The target is a Streptomyces protein of the WXG100 family, associated with type VII secretion, and the sequence used here may be just one domain of it. The binding site lies on its helices, where charged and polar side chains mix with hydrophobic ones.

Target sequence: MASNISGADLEALNKLVNHFKSQKMNLESVFSGLNSASDESQAYWTGPLADKFRHEWASMKPHLQKIVDLLHEAHQASHTNHQNIHRATHGH

The binder is a 120-residue nanobody, starting from this sequence: QVQLQESGGGLVQPGGSLRLSCAASGSISGIEYMGWYRQDPGKGRELVALIFTSGNTVYAGSVKGRFTISRDNAKNTVYLEMSSLKPEDTAVYYCNAKKKLKVLEDEDFWGQGTQVTVSS

Predicted complex (target, then binder):
């Protein structure tokens, strides 16, 4: 039973749920924009420095994706916990 | 799986024209862009042209003004119209499709390549 969580704690948890969602969306926008710009830059930004950036960006992408995946998982988990606690405290 | 079938390569004289085609089939949902790369023996693949689902196009500086990429959405086919061909355009041309799985997780698919030879 989730008897250790007060109404103020439930409100704080809800804010965290919303924060995970909003920050995940912000990161997705930034990463999508950078990825598109990197691909398109092949047409007008050439040479060893440009090639190095694009190679390094390609190597970083899986690590950056893990951050997005983590925020998704955190949102899902915190949302599920919030709903379970809310249901248990408001079902009386 | 995305399958890409290229056609249209061949031998042409300098100043000539060719049209390459690339038909996509299979699980083509989620393709973000398609395009063409080319490769000389012993070198890496060089971008030639891309066409995005939005219709935006990107060209390498070496082909801008001479090559045109286009897409027939009904046939899931992209075309590369090559004109004013030079011996430097001689290469194996590869069709590419990039399928987006997650925001930074994508998958590249490649055709088998088609030879373009520009020689007198």

Residues are numbered sequentially along each chain, without an antibody numbering scheme. Each mutant is made from, and compared with, the best design so far, called the parent sequence. All structures and binding effects here are computed, and it would take experiments to confirm them.

## Proline at 104

What happens when the binder's CDR3 loop receives L104P? Predicted affinity falls sharply. In the parent sequence, L104 nestles against target F31, N35, W57, K61, L64 and Q65, and its backbone hydrogen-bonds to Q65. The mutant has no reliable docked position. Proline reaches less far, lacks a backbone NH and restricts the loop, any of which could spoil this fit.

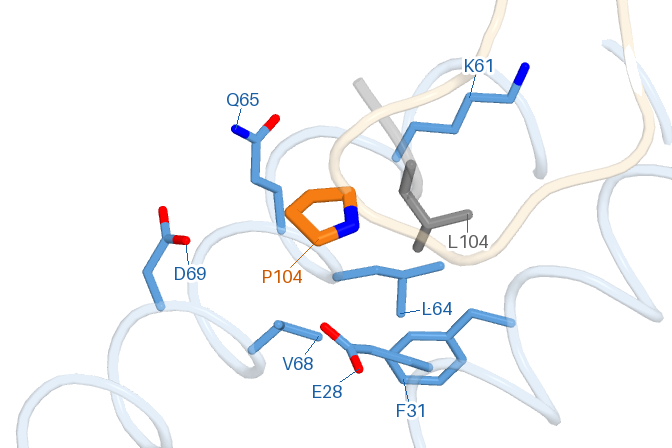
L104P near target F31, K61, L64 and Q65, with the old side chain in gray, the new one in orange and target residues in blue. Only one of the repeated predictions is pictured each time, with dashes for its possible hydrogen bonds; the discussion ignores those that don't recur across predictions.

## Alanines at 58 and 103

How does the binder fare with V58A in CDR2 and V103A in CDR3? The pair is predicted to destabilize the complex. Binder position 58 keeps target A43 but trades E40 for Q42, while position 103 keeps E28 and loses S32 and V68.

Elsewhere, binder F52 meets target D39 and binder S54 hydrogen-bonds to target E40, but framework L47 leaves target Q42. Binder K98 moves away from the like-charged target K61, while binder D106 approaches the like-charged target D39. Reduced packing may explain the decline, though neither substitution can be singled out.

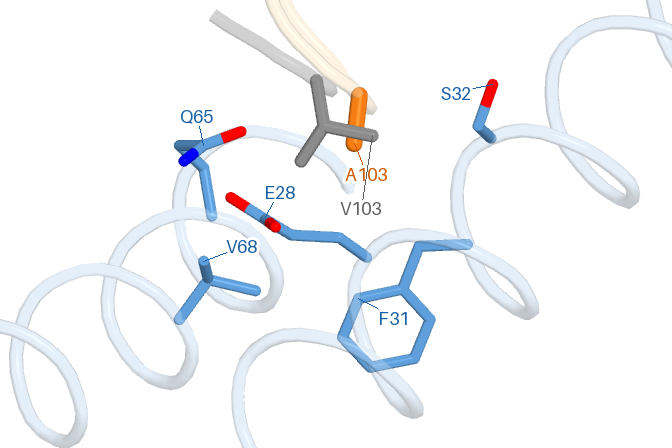
V103A with target E28, F31, S32, Q65 and V68.

## Serine at 105

What does E105S do in CDR3? It produces a large drop in predicted affinity. Binder E105 only grazes target Q65, yet with serine the model cannot settle on a binding arrangement. The contacts do not explain so large an effect; perhaps a small side chain here supports the loop's shape poorly.

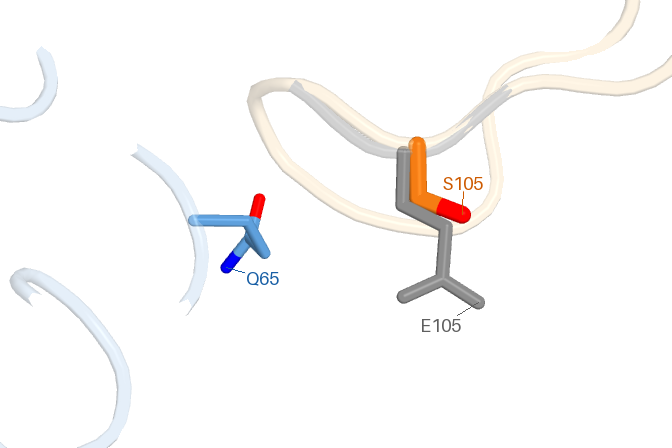
E105S beside target Q65.

## Isoleucine at 103

How does CDR3 respond to the extra carbon of V103I? Predicted affinity falls. Like valine, isoleucine rests against target E28 and S32, but it no longer reaches V68, and binder L104 loses touch with target W57. The added bulk may shift how the loop sits, although these lost contacts need not be the cause.

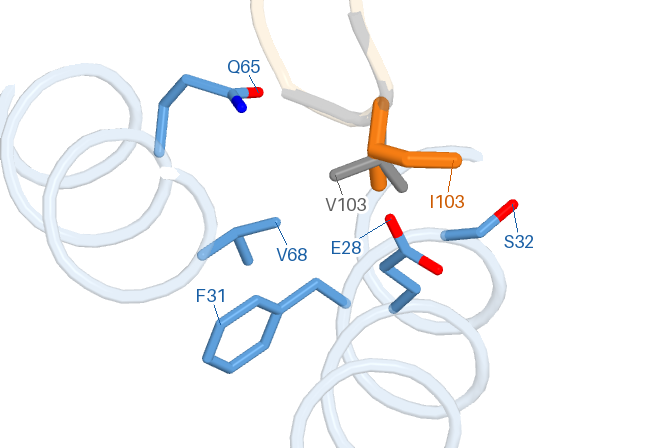
V103I with target E28, F31, S32, Q65 and V68.

## Isoleucine at 104

What follows from L104I, which exchanges one CDR3 side chain for its isomer? The substitution is predicted to destabilize the complex. Leucine's fit against target F31, L64 and their neighbors gives way to an uncertain placement of the binder. Isoleucine is just as large and similarly hydrophobic but branches nearer the backbone, which suggests that shape matters here.

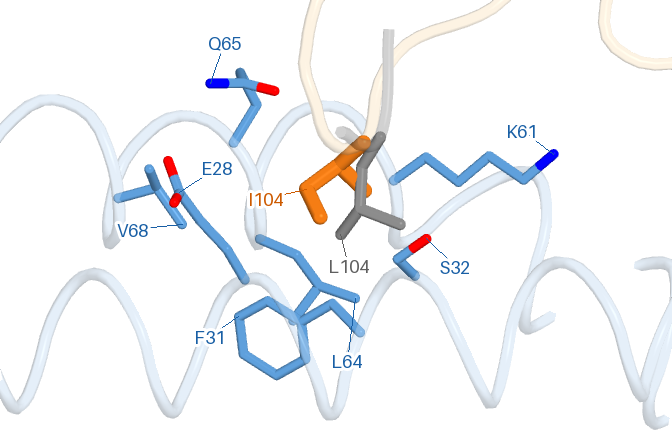
L104I among target F31, K61, L64, Q65 and V68.

## Asparagine at 106

What is the effect of D106N in CDR3? Predicted affinity goes down. Binder D106 forms a salt bridge with target K61, whereas the neutral asparagine only brushes K61 and N35. Binder K98 also ends its unfavorable approach to K61, but that apparently does not repay the lost charge pair.

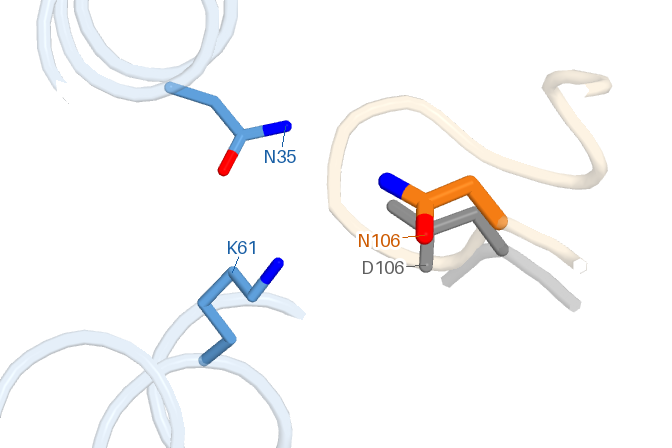
D106N with target N35 and K61.

## Isoleucine at 105, glutamate at 106

Where do E105I and D106E, neighbors in CDR3, take the design? Predicted affinity rises, and this mutant becomes the parent sequence. Binder I105 packs against target Q65, which the old glutamate hardly reached. Binder E106 keeps the salt bridge to target K61 and, with its longer side chain, adds a hydrogen bond to N35, although it also lies near the like-charged D39.

Meanwhile, binder V103 loses target V68 and binder L104 loses target W57. The same contacts disappeared with V103I, so their loss alone does not decide the outcome. The new packing and hydrogen bond may both help, but the credit cannot be divided between the substitutions.

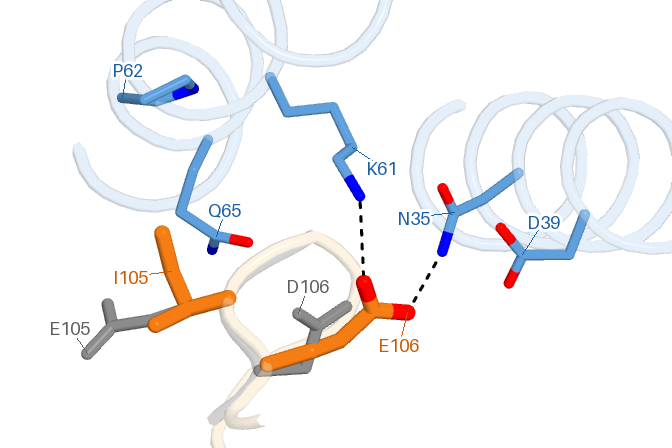
E105I and D106E with target N35, D39, K61, P62 and Q65.

## Proline at 103, glycine at 104

What comes of combining V103P and L104G in CDR3? The pair is predicted to destabilize the complex severely. In the parent sequence, V103 lies against target E28 and S32, L104 against F31, N35, K61 and L64, and both backbones hydrogen-bond to Q65. No dependable pose emerges for the mutant. Proline constrains the backbone and glycine removes a side chain entirely, so either could be responsible.

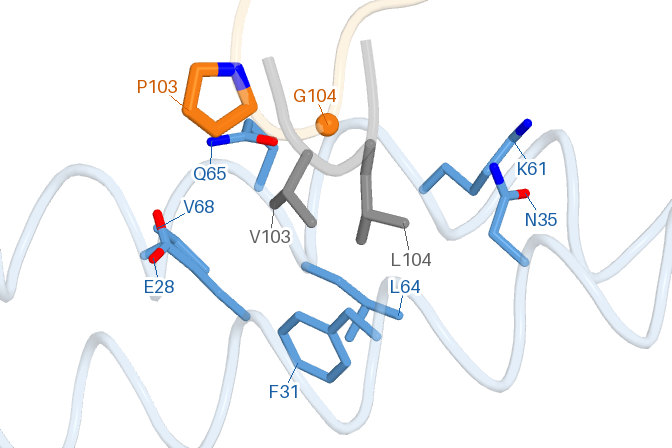
V103P and L104G, laid onto the earlier design's pose, with target E28, F31, N35, K61, L64 and Q65.

## Threonine at 104

How does the CDR3 substitution L104T turn out? Predicted affinity falls steeply. Leucine's packing around target F31 and L64 is replaced by no well-defined interface. Threonine is shorter, polar and branched near the backbone, so it probably covers these hydrophobic residues poorly.

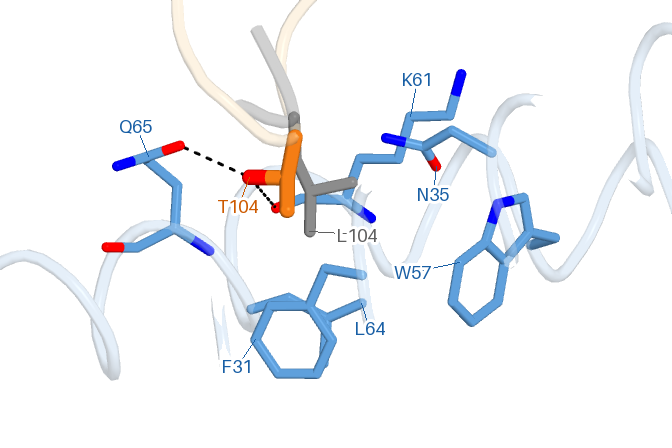
L104T among target F31, N35, W57, K61, L64 and Q65.

## Tyrosine at 32, serine at 104

What about E32Y in CDR1 together with L104S in CDR3? This mutant has much lower predicted affinity, and its placement is unresolved. Binder E32 has only a glancing contact with target S36, while L104 sits against target F31, N35, K61 and L64. Given the single substitutions at 104, the small polar serine is the likelier cause, but the tyrosine's effect is not isolated.

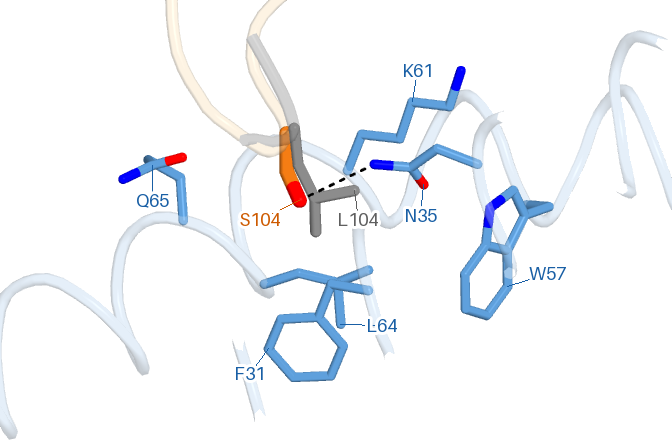
L104S among target F31, N35, W57, K61, L64 and Q65.

## Tyrosine at 104

What does the aromatic ring of L104Y bring to CDR3? It is predicted to destabilize the complex greatly. Where leucine fits between target F31, K61 and L64, tyrosine yields no convincing bound structure. A broad, rigid ring with a polar tip may be as poor a match for this spot as a shorter side chain.

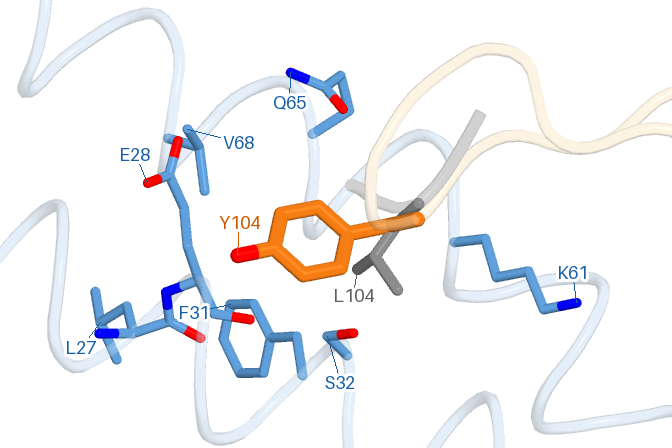
L104Y near target E28, F31, K61, Q65 and V68.

## Phenylalanine at 33, alanine at 104

How do Y33F in CDR1 and L104A in CDR3 work together? Predicted affinity drops a long way, and the docking becomes unreliable. Binder Y33 both leans on and hydrogen-bonds to target D39, and phenylalanine lacks the hydroxyl suited to that bond. Alanine removes most of the side chain that meets target F31 and L64. Either loss could contribute, so this mutant does not establish the hydroxyl's worth.

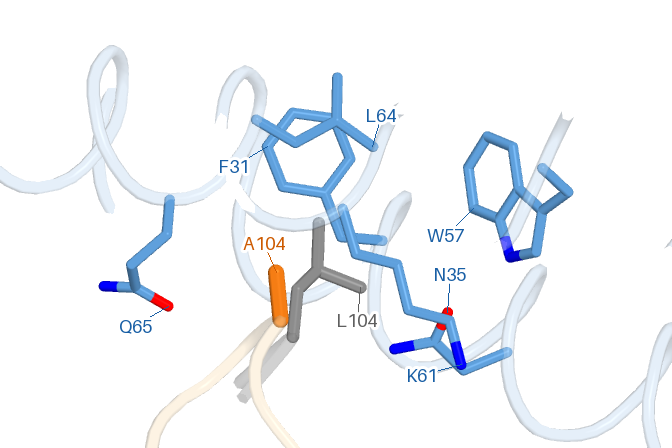
L104A with target F31, N35, W57, K61, L64 and Q65.

## Lysine at 103

What happens with a positive charge in CDR3, through V103K? The result is a large fall in predicted affinity. Binder V103 packs against target E28 and S32, so lysine might seem a natural partner for the glutamate, but the mutant finds no trustworthy pose. A compact side chain may matter more here than a complementary charge.

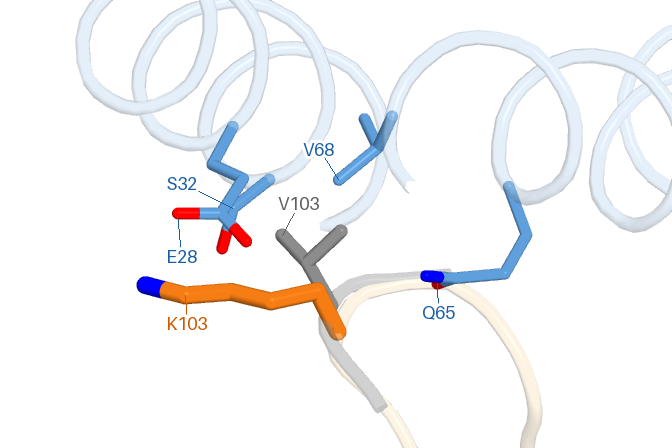
V103K with target E28, S32, Q65 and V68.

## Lysine at 56

And what happens with a positive charge in CDR2, through N56K? The substitution is predicted to stabilize the complex and is carried into the parent sequence. Binder N56 has no consistent contact with the target, whereas K56 forms a salt bridge with target E40. Lysine's length and charge probably let it add an interaction from a position that had little packing to lose.

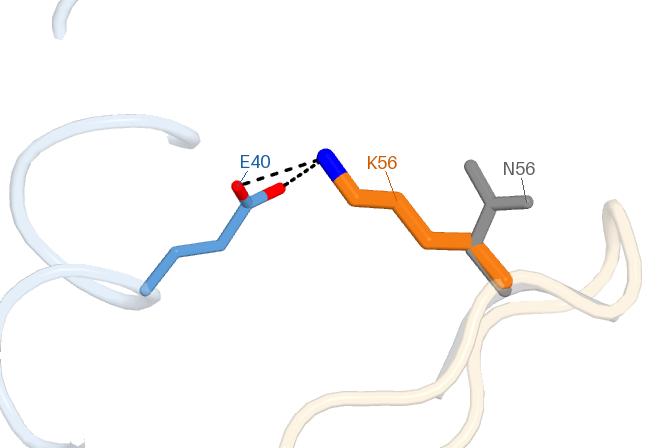
N56K beside target E40.

## Lysine at 33, asparagine at 56

What if the lysine moves from CDR2 to CDR1, with Y33K and K56N? Predicted affinity declines. Binder K33 still packs against target D39 and replaces tyrosine's hydrogen bond with a salt bridge, while position 56 exchanges its salt bridge to target E40 for a hydrogen bond.

In the binder's framework, Y37 loses a hydrogen bond to target Q42, and L47 loses target Q42 and A43, which binder V58 now touches instead. Undoing N56K probably accounts for some of the decline, leaving the effect of Y33K itself uncertain.

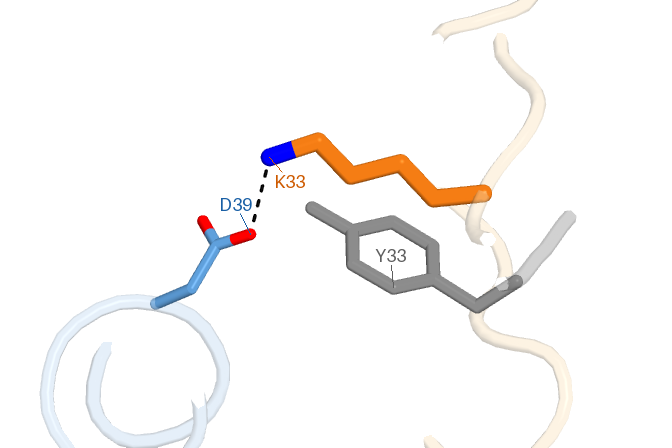
Y33K beside target D39.

## Alanine at 102, tyrosine at 104

How does CDR3 take K102A combined with L104Y? The mutant is predicted to destabilize the complex strongly, with no clear binding mode. Binder K102 lies along target Q65 and forms a salt bridge with D69, which alanine cannot do, and tyrosine again replaces the leucine beside target F31 and L64. Since L104Y alone causes a large predicted loss in an earlier parent sequence, the cost of K102A cannot be read from this pair.

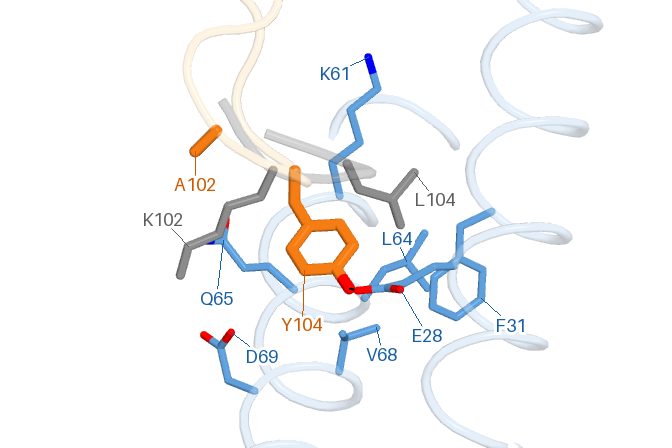
K102A and L104Y with target F31, K61, L64, Q65, V68 and D69.

## Arginine at 103

What does V103R do in CDR3? Predicted affinity falls heavily. Valine's contacts with target E28 and S32 give way to a pose too uncertain to interpret. Alongside the isoleucine and lysine results, this suggests that the position does not readily accommodate anything longer than valine.

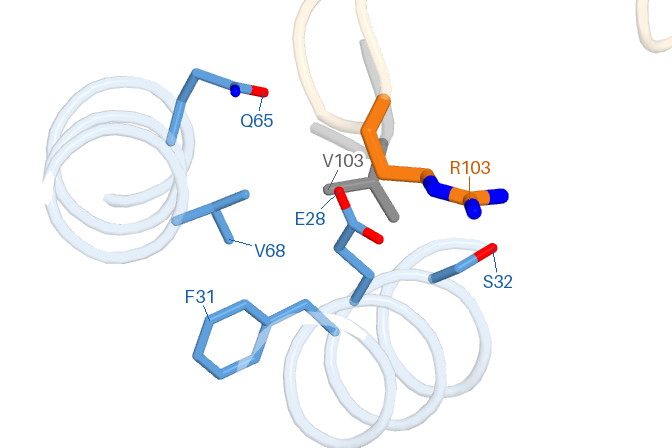
V103R with target E28, F31, S32, Q65 and V68.

## Threonine at 28

What is the effect of I28T in CDR1? Predicted affinity stays about the same, and the parent sequence is kept. Neither side chain makes a lasting contact with the target, which probably explains why the change in polarity matters so little. A hydrogen bond from the backbone of binder V103 to target Q65 reappears, without an evident benefit.

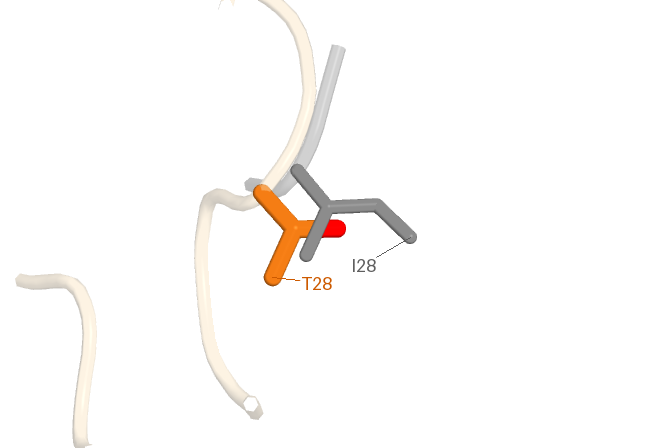
I28T, with no target residue close enough to be drawn.

## What the predictions favor

The best design carries N56K, E105I and D106E. Its predicted affinity is far higher than that of the starting nanobody, and its modelled interface is moderately confident.

Final sequence: QVQLQESGGGLVQPGGSLRLSCAASGSISGIEYMGWYRQDPGKGRELVALIFTSGKTVYAGSVKGRFTISRDNAKNTVYLEMSSLKPEDTAVYYCNAKKKLKVLIEEDFWGQGTQVTVSS

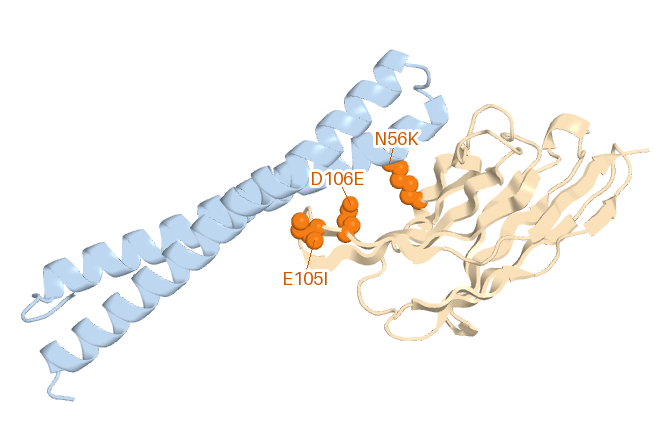
The whole final complex, with the target in pale blue, the binder in pale orange and the side chains that differ from the start as orange spheres.

Against this target, the predictions favor a closely fitted CDR3. Binder position 104 wants leucine against target F31, N35, K61 and L64, with a backbone hydrogen bond to Q65. Position 103 wants a compact valine beside target E28 and S32. Isoleucine at 105, packing on target Q65, is favored together with glutamate at 106, which pairs with target K61 and hydrogen-bonds to N35.

Around that loop, the predictions favor lysine at binder position 56, facing target E40. The modelled interface also uses binder K102 with target D69, K100 with target S32, Y33 with target D39, F52 and V58 with target E40, and framework Y37 and L47 with target Q42, though none of these is tested by a single substitution.

The predictions argue against replacing binder L104, even with its isomer, and against lengthening V103, placing serine at 105 or removing the negative charge at 106. They favor keeping the fit at 103 and 104 and adding contacts from positions that have few to lose.